# Designing an antibody Fv against an SRPBCC domain-containing protein

The target is an SRPBCC domain-containing protein from a Chloroflexota bacterium: MTTRTDGTPIRHVVRVEAPIDIVRTYFTDPKRIVEWWPTRATVDLRVGGELKFEFDQPDGRTDSARGTFVELARDRIVLTWGFDRDAALPPGSSRVEITLEADGRATVVRLEHRGLPETHRRSHDDGWAYFLSRLTSVARSNA

The starting Fv, with its heavy chain (HC) and light chain (LC) each numbered sequentially: VH: EVQLVESGGGLVQPKGSLKLSCAASGFTFKDYTMNWVRQAPGKGLEWVARIRAVSSGGVTYYADSVKDRFTISRDDSQSMLYLQMNNLKTEDTAMYYCVRSYFAYWGQGTSVTVSS VL: DIQMTQSPASLSASVGETVTITCRASGNIYKRLAWFQQKQGKSPQLLVYNADKLVDGVPSRFSGSGSGTQYSLKINSLQPEDFGSYYCQHYFLDPTTFGGGTKLEIK

Predicted starting complex, target first:
């Protein structure tokens, strides 16, 4: 269930020391996705295809996120996003937009998350800072 | 019910070898990253090794204190975690715990004593 | 690798007192910090995760706080069952590491 669309999306920009084609696999390949983002991932990689991410928590709980791919280009990936057990942020209620730009041997990743209710903005902003920091470390190690 | 049961500890001489086992039940073992953590008598917790799920590449990581002497491995068909310990030293004497990430589930431990 | 510096190493306190244990990370761990309690002869038990989230069933007299590189566990109104050892742990990147521990003893 969508509560309120905030006019100000969450924005993050990180520079990843790996070529664009490698960095893209960290958003499309479940084996790469789980290196930085969810604990487990299922991906139907096509426009309209579903994704399901599971996030294990330190207390033994597992949170399940679901979405669908809206756009799948070499330099841009758009997906819908929400959590199975979050009435304020259900599946389909928000949108994650990822833009990739080659910068020499590196890639600039621009991430925008739109449609978050105000109650979820800080936690997702902190979460994206955390996850994207992991991405920069993991992708460099594998490049 | 998540259960982790360690075995294979015992008394061993310096430079000897020992293989620890951890039998897992109550969860889909192949999907989880697993760890060994040890605790020397009267001392704190020390992370030893980690092995990621095969679906995440099965990557292994080791503490510097055990690198090149210990090997973590898993058998997903039998839901078993292993720690092969070679060239053992007296400072390896500890209780060894099998731990599922993110560290909410610990076994009861198996004791390893390295002594002449 | 990120190292955790935990202080104090030991602490004596009386029932009813309030104590604070601290951990400092050598780099930003983005609040991916857990606190564990270990009673003598037992496996560690998770108390707090993500710096400030209390595990269900843990008494509310326990609280965690912090961000960046500085984190604390506070225990209000100590009870007899609270004495034992406490450890922090980060899980931001591999390898995960533990603080050196704090032994909380009855005065």
């Amino acid at each position: 269930m969508t509560t309120r669309t905030d006019g100000t999306p969450i924005r993050h920009v990180v520079r990843v020391e790996a070529p664009i084609d490698i960095v893209r696999t960290y958003f499309t390949d479940p084996k790469r996705i789980v290196e930085w983002w969810p604990t487990r991932a299922t991906v139907d990689l096509r426009v309209g295809g579903e994704l399901k991410f599971e996030f294990d928590q330190p207390d033994g709980r597992t949170d399940s996120a679901r979405g669908t791919f809206v756009e799948l280009a070499r330099d841009r990936i758009v997906l819908t996003w929400g959590f199975d057990r979050d009435a304020a942020l259900p599946p389909g209620s928000s949108r994650v937009e990822i833009t990739l730009e080659a910068d020499g041997r590196a890639t600039v990743v621009r991430l925008e998350h739109r449609g978050l209710p105000e109650t979820h903005r800080r936690s997702h902003d902190d979460g994206w800072a955390y996850f994207l920091s992991r991405l920069t470390s993991v992708a460099r190690s594998n490049a | 019910e998540v259960q982790l049961v360690e075995s294979g500890g015992g008394l061993v001489q310096p430079k000897g070898s020992l293989k620890l086992s951890c039998a897992a039940s109550g969860f889909t073992f192949k999907d989880y990253t697993m760890n060994w953590v040890r605790q020397a008598p009267g001392k704190g917790l020390e992370w030893v090794a980690r092995i990621r799920a095969v679906s995440s590449g099965g990557v292994t990581y080791y503490a510097d204190s055990v690198k090149d002497r210990f090997t973590i491995s898993r058998d997903d068909s039998q839901s078993m975690l292993y720690l092969q310990m070679n060239n053992l030293k007296t400072e390896d004497t500890a209780m060894y715990y099998c731990v599922r990430s993110y560290f909410a589930y610990w076994g009861q431990g198996t004791s390893v004593t390295v002594s002449s | 690798d990120i190292q955790m510096t935990q202080s104090p190493a030991s602490l004596s306190a009386s029932v009813g007192e309030t104590v604070t244990i601290t951990c400092r990370a050598s780099g930003n761990i983005y609040k991916r910090l857990a606190w564990f309690q270990q009673k003598q002869g037992k496996s560690p038990q998770l108390l707090v995760y993500n710096a400030d989230k209390l595990v269900d069933g843990v008494p509310s007299r326990f609280s965690g706080s912090g961000s960046g590189t500085q984190y604390s566990l506070k225990i209000n109104s100590l009870q007899p069952e609270d004495f034992g050892s406490y450890y922090c742990q980060h899980y931001f990147l591999d390898p995960t590491t533990f603080g050196g521990g704090t032994k909380l003893e009855i005065k």

All structures and outcomes here are computed predictions, not measurements.

## CDR-L1, CDR-L3 and the heavy-chain loops

Does LC Y30V make a stronger binder? No, it is predicted to be far weaker than the starting design, which remains the incumbent. In CDR-L1, the tyrosine lies against the target's helical residues A129, Y130 and S133 and hydrogen-bonds to S133. Valine is probably too short to cover that surface, although this candidate yields no reliable pose to inspect.

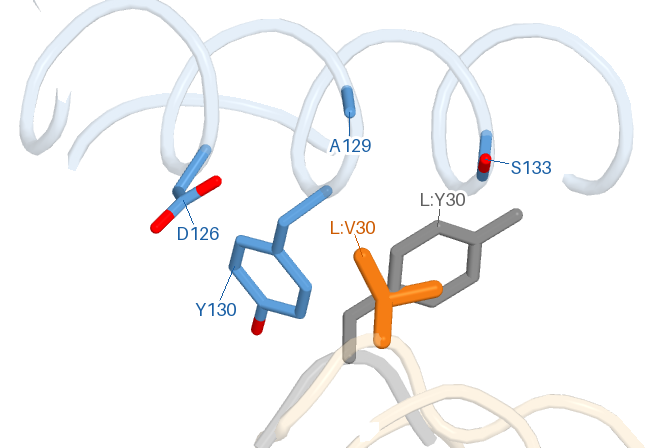
LC Y30V beside target D126, A129, Y130 and S133, with the old side chain in gray, the new one in orange and the target's residues in blue. These views use one predicted model apiece and draw its polar contacts as dashes; the text counts only contacts that most of the models share.

How does the pair HC S56T and HC S101Y rate? Beneficial, the prediction says, and this candidate becomes the incumbent. At HC 56 in CDR-H2, threonine rests on target V34 just as serine does, while HC 101 in CDR-H3 makes no lasting contact before or after. The contacts do not explain the gain, and neither mutation can be credited alone.

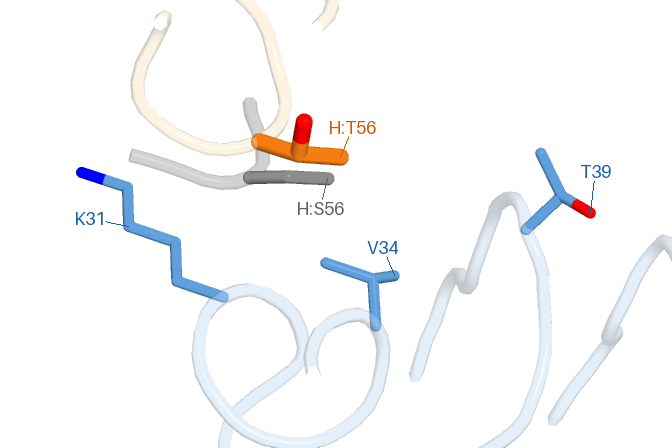
HC S56T with target K31, V34 and T39.

How does LC Y30R change binding? It erodes predicted binding, so the tyrosine stays. Arginine forms a salt bridge with target D126 and still touches A129, but gives up Y130 and S133. LC F92 also loses its packing against target R134. Taken with the valine result, this suggests that a broad ring suits the site better than either a small branch or a flexible, charged chain.

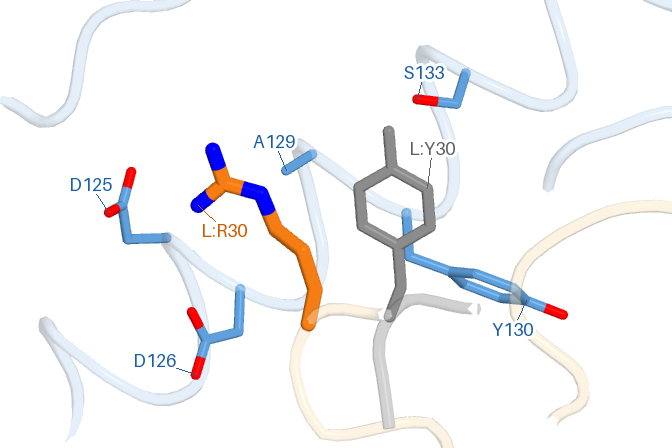
LC Y30R with target D125, D126, A129, Y130 and S133.

Is the binder weaker or stronger with LC F92Y? Stronger, as modelled, and the mutation is carried forward. This CDR-L3 ring keeps its packing against target Y130, S133 and R134, along with its backbone hydrogen bond to R134. The tyrosine adds a hydrogen bond to S133, a plausible source of the gain because it sacrifices none of the ring's contacts.

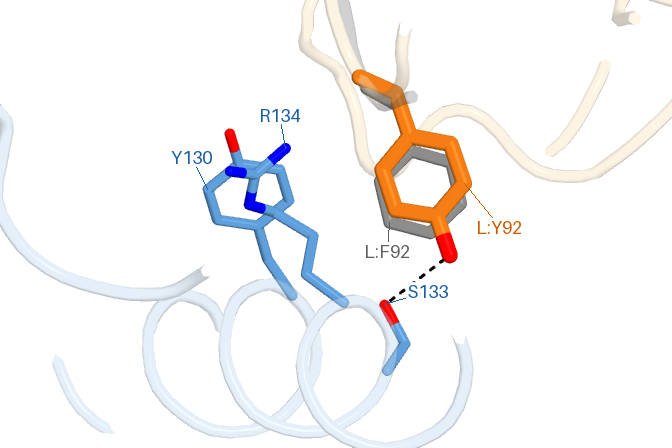
LC F92Y with target Y130, S133 and R134.

## Around the target's strands

Do HC Y32R and HC Y102G together improve or worsen binding? They are predicted to improve it, and both join the incumbent. In CDR-H1, the tyrosine at HC 32 only grazes target D56 and T62. Arginine makes a salt bridge to the first and a hydrogen bond to the second, though it sits near the like charge of target R40.

In CDR-H3, glycine gives up the tyrosine's packing on target D56, Q57 and P58 and merely brushes that stretch. Meanwhile HC Y101 settles against D56, HC T56 reaches R40, and HC R100 hydrogen-bonds to the backbone of G60. Removing the ring may let the neighbors seat more closely, but the two mutations' contributions cannot be separated.

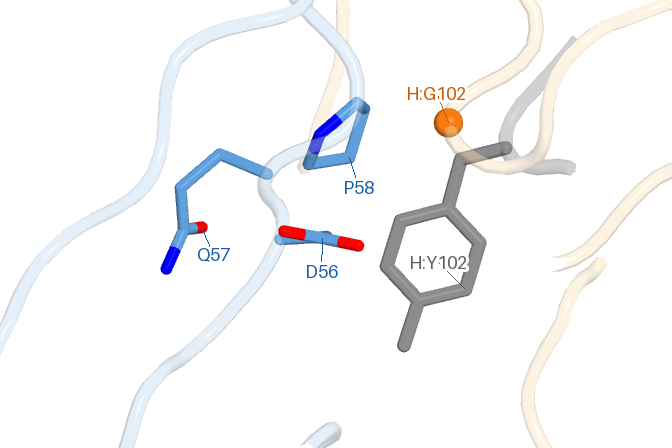
HC Y102G with target D56, Q57 and P58.

Should we worry that HC T33I might spoil binding? No, it is expected to enhance it, and the candidate takes over as incumbent. Threonine at this CDR-H1 position has no persistent contact, whereas isoleucine packs against T39 on a target strand. The larger, nonpolar side chain probably fills a gap. Elsewhere, LC K31 loses both a salt bridge to target D126 and an unfavorable closeness to R122, changes that may partly cancel.

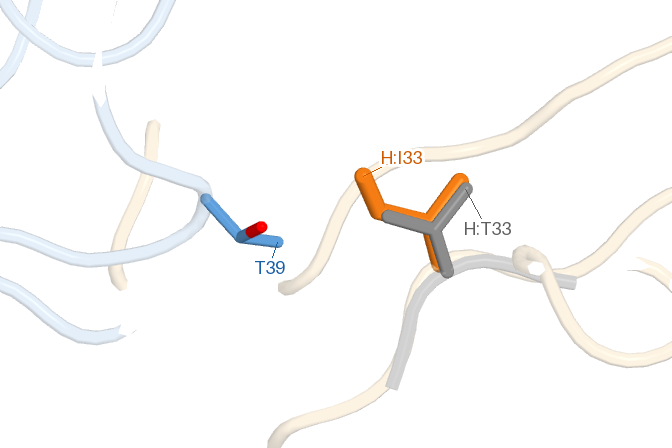
HC T33I with target T39.

Do HC R100N and LC R32Y make a stronger binder? No, predicted binding is far weaker, and both are dropped. In the incumbent, HC R100 in CDR-H3 only skims target G60, while LC R32 in CDR-L1 packs against Y130. The candidate has no dependable pose, so we cannot trace the loss to either arginine.

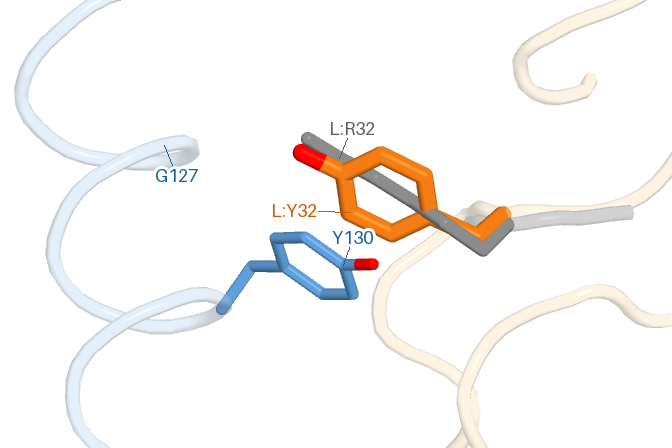
LC R32Y with target G127 and Y130.

How does HC R32K rate? Neutral, most likely: predicted binding is about the same, and the incumbent keeps its arginine. Lysine reproduces the salt bridge to target D56, the hydrogen bond to T62 and the proximity to R40. The site seems to accept either long, positively charged donor.

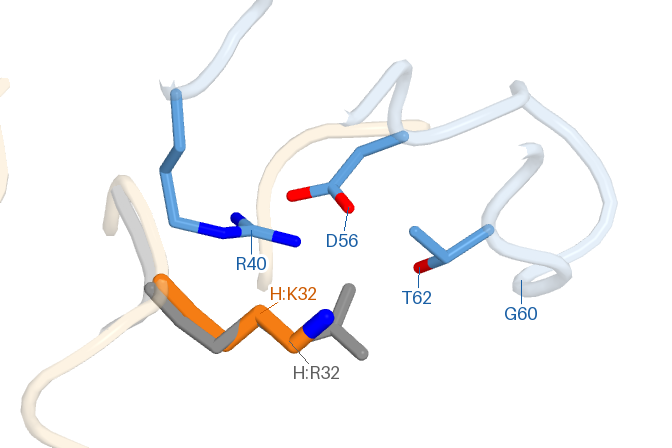
HC R32K with target R40, D56, G60 and T62.

What do HC R32Y and HC R52G do to binding? They erode it severely in the prediction, so the incumbent stands. Back at HC 32, tyrosine packs on target D56 but makes neither the salt bridge nor the hydrogen bond to T62. In CDR-H2, HC R52 hydrogen-bonds to the backbone of target V34 and T39 and packs against V34, and glycine retains none of this. HC I33 also loses T39. Two polar anchors disappear together, which probably explains the size of the drop.

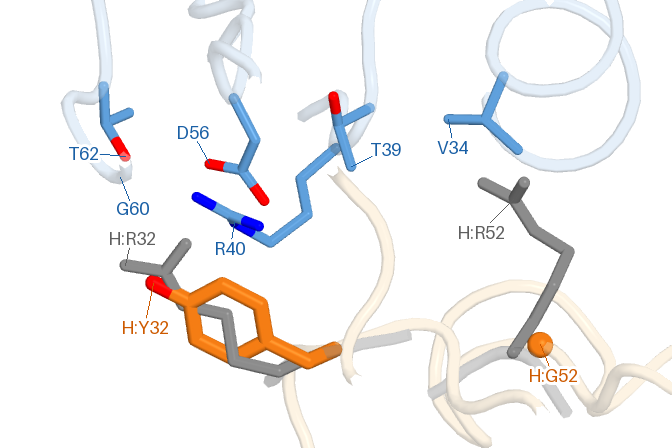
HC R32Y and HC R52G with target V34, T39, R40, D56, G60 and T62.

Is the binder weaker or stronger with HC R32Y and HC R52L? Far weaker, by prediction, and neither is kept. Leucine offers bulk that glycine lacks, but its side chain cannot donate arginine's hydrogen bonds. Bulk alone apparently does not rescue the pair. Still, no trustworthy pose emerges, and the tyrosine at HC 32 may share the blame.

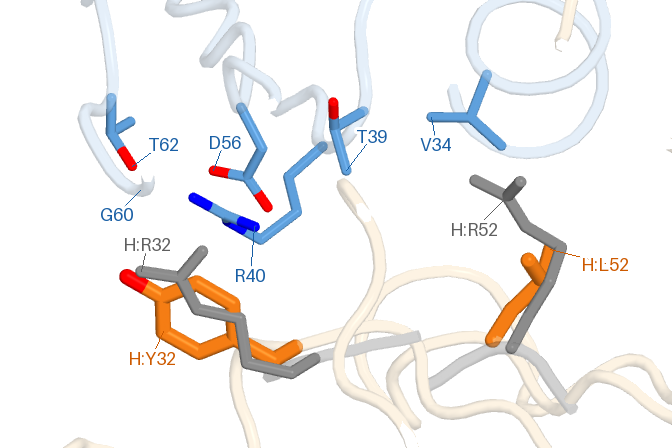
HC R32Y and HC R52L with target V34, T39, R40, D56, G60 and T62.

## The P58 loop and the flanks of the interface

Does LC N50E improve or worsen binding? Neither: the prediction looks neutral, and the incumbent is unchanged. This CDR-L2 asparagine makes only glancing contact with target Q57 and P58, and glutamate finds no steady partner. There seems to be little to lose here, and nothing for the new charge to pair with.

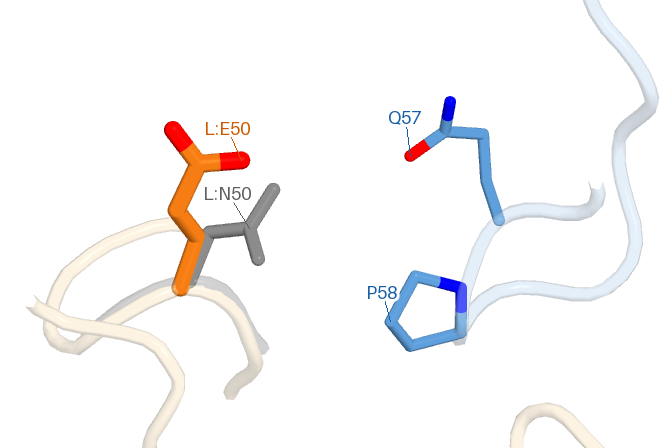
LC N50E with target Q57 and P58.

Should we worry that HC R52T and LC L93F might spoil binding? Yes, it is predicted to worsen greatly, and the candidate is set aside. Threonine at HC 52 loses the arginine's hold on target V34 and T39, and HC I33 again comes away from T39. In CDR-L3, phenylalanine keeps leucine's packing on target R134 and S137 and adds V138. HC Y105 gains packing on G60, and LC K31 meets D126 while nearing the like-charged R122.

These additions do not offset the loss. Every candidate that replaces HC R52 fares far worse in the model, which points to that arginine, although it is never changed alone.

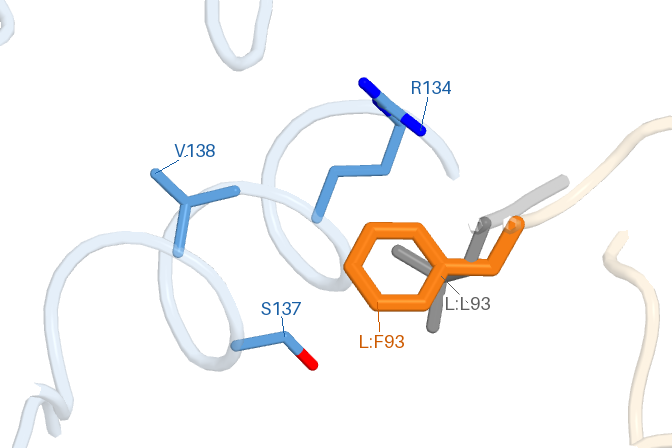
LC L93F with target R134, S137 and V138.

Does LC V55T make a stronger binder? No, it is expected to bind about as well, so valine stays. Neither side chain at this CDR-L2 position engages the target consistently, which fits the lack of effect from a swap of similar shape.

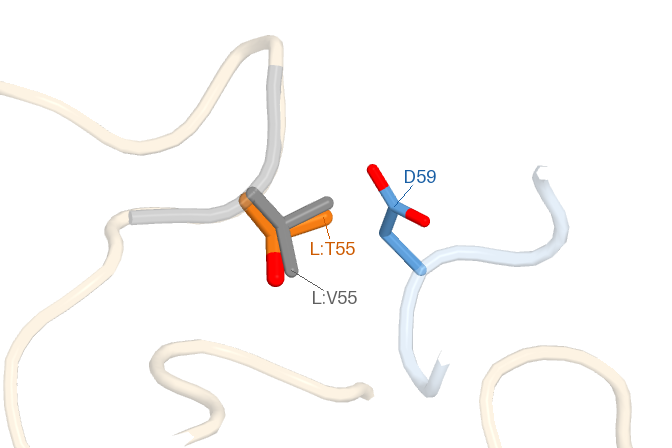
LC V55T with target D59.

How does the pair HC T56D and HC Y105W rate? Harmful, according to the model, and the incumbent holds. HC T56 packs against target V34 and R40, while aspartate only brushes them and T39, forming no salt bridge with R40. At HC 105 in CDR-H3, tryptophan turns a faint touch on target D59 and G60 into real packing. The lost CDR-H2 packing may outweigh that gain, but the bulkier ring could carry its own cost.

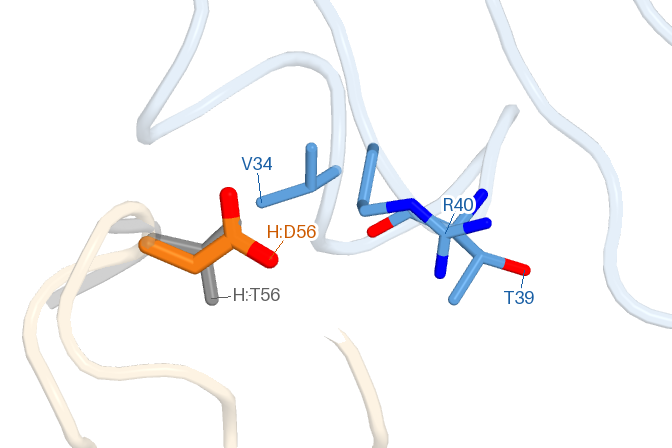
HC T56D with target V34, T39 and R40.

How do LC R32P and LC Y91L change binding? They weaken predicted binding, and neither is adopted. Proline still packs on target Y130, though it may constrain CDR-L1. In CDR-L3, leucine abandons the tyrosine's contact with target P58 and just grazes Y130, and HC Y101 loses D56. Aromatic rings often stack well on proline, so that lost pairing is a plausible, unproven cause.

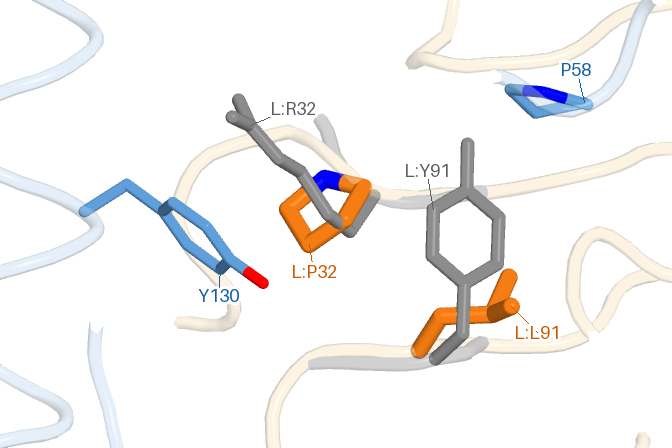
LC R32P and LC Y91L with target P58 and Y130.

## What this target wants from a binder

The best design carries HC Y32R, HC T33I, HC S56T, HC S101Y, HC Y102G and LC F92Y. It has a confidently modelled interface and is predicted to bind far better than the start.

Its sequence is: VH: EVQLVESGGGLVQPKGSLKLSCAASGFTFKDRIMNWVRQAPGKGLEWVARIRAVSTGGVTYYADSVKDRFTISRDDSQSMLYLQMNNLKTEDTAMYYCVRYGFAYWGQGTSVTVSS VL: DIQMTQSPASLSASVGETVTITCRASGNIYKRLAWFQQKQGKSPQLLVYNADKLVDGVPSRFSGSGSGTQYSLKINSLQPEDFGSYYCQHYYLDPTTFGGGTKLEIK

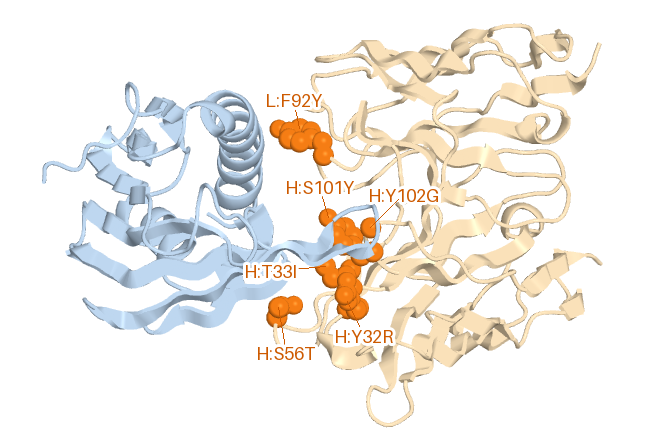
The whole final complex, with the target in pale blue, the binder in pale orange and the side chains that differ from the start as orange spheres.

On the target's helical face, from A129 to S137, the predictions favor broad packing: tyrosine at LC 30 and LC 92, the latter also hydrogen-bonding to S133, supported by LC R32 and LC L93. Around target P58 and D59, the modelled interface rests on LC Y49 and LC Y91, with LC L46 and HC A104.

Along the strands, they favor arginine or lysine at HC 32 for target D56 and T62, in a design that also has HC Y101 and HC G102. Near target V34 and T39, they favor arginine at HC 52 for backbone hydrogen bonds, isoleucine at HC 33 and threonine at HC 56.

The predictions argue against valine or arginine at LC 30 and, on evidence from paired mutations only, against replacing HC R52 or giving up the packing at HC 56 and LC 91. The swaps at LC 50 and LC 55 make little computed difference. An added salt bridge or larger ring is no assurance of a predicted gain when established contacts are lost alongside it.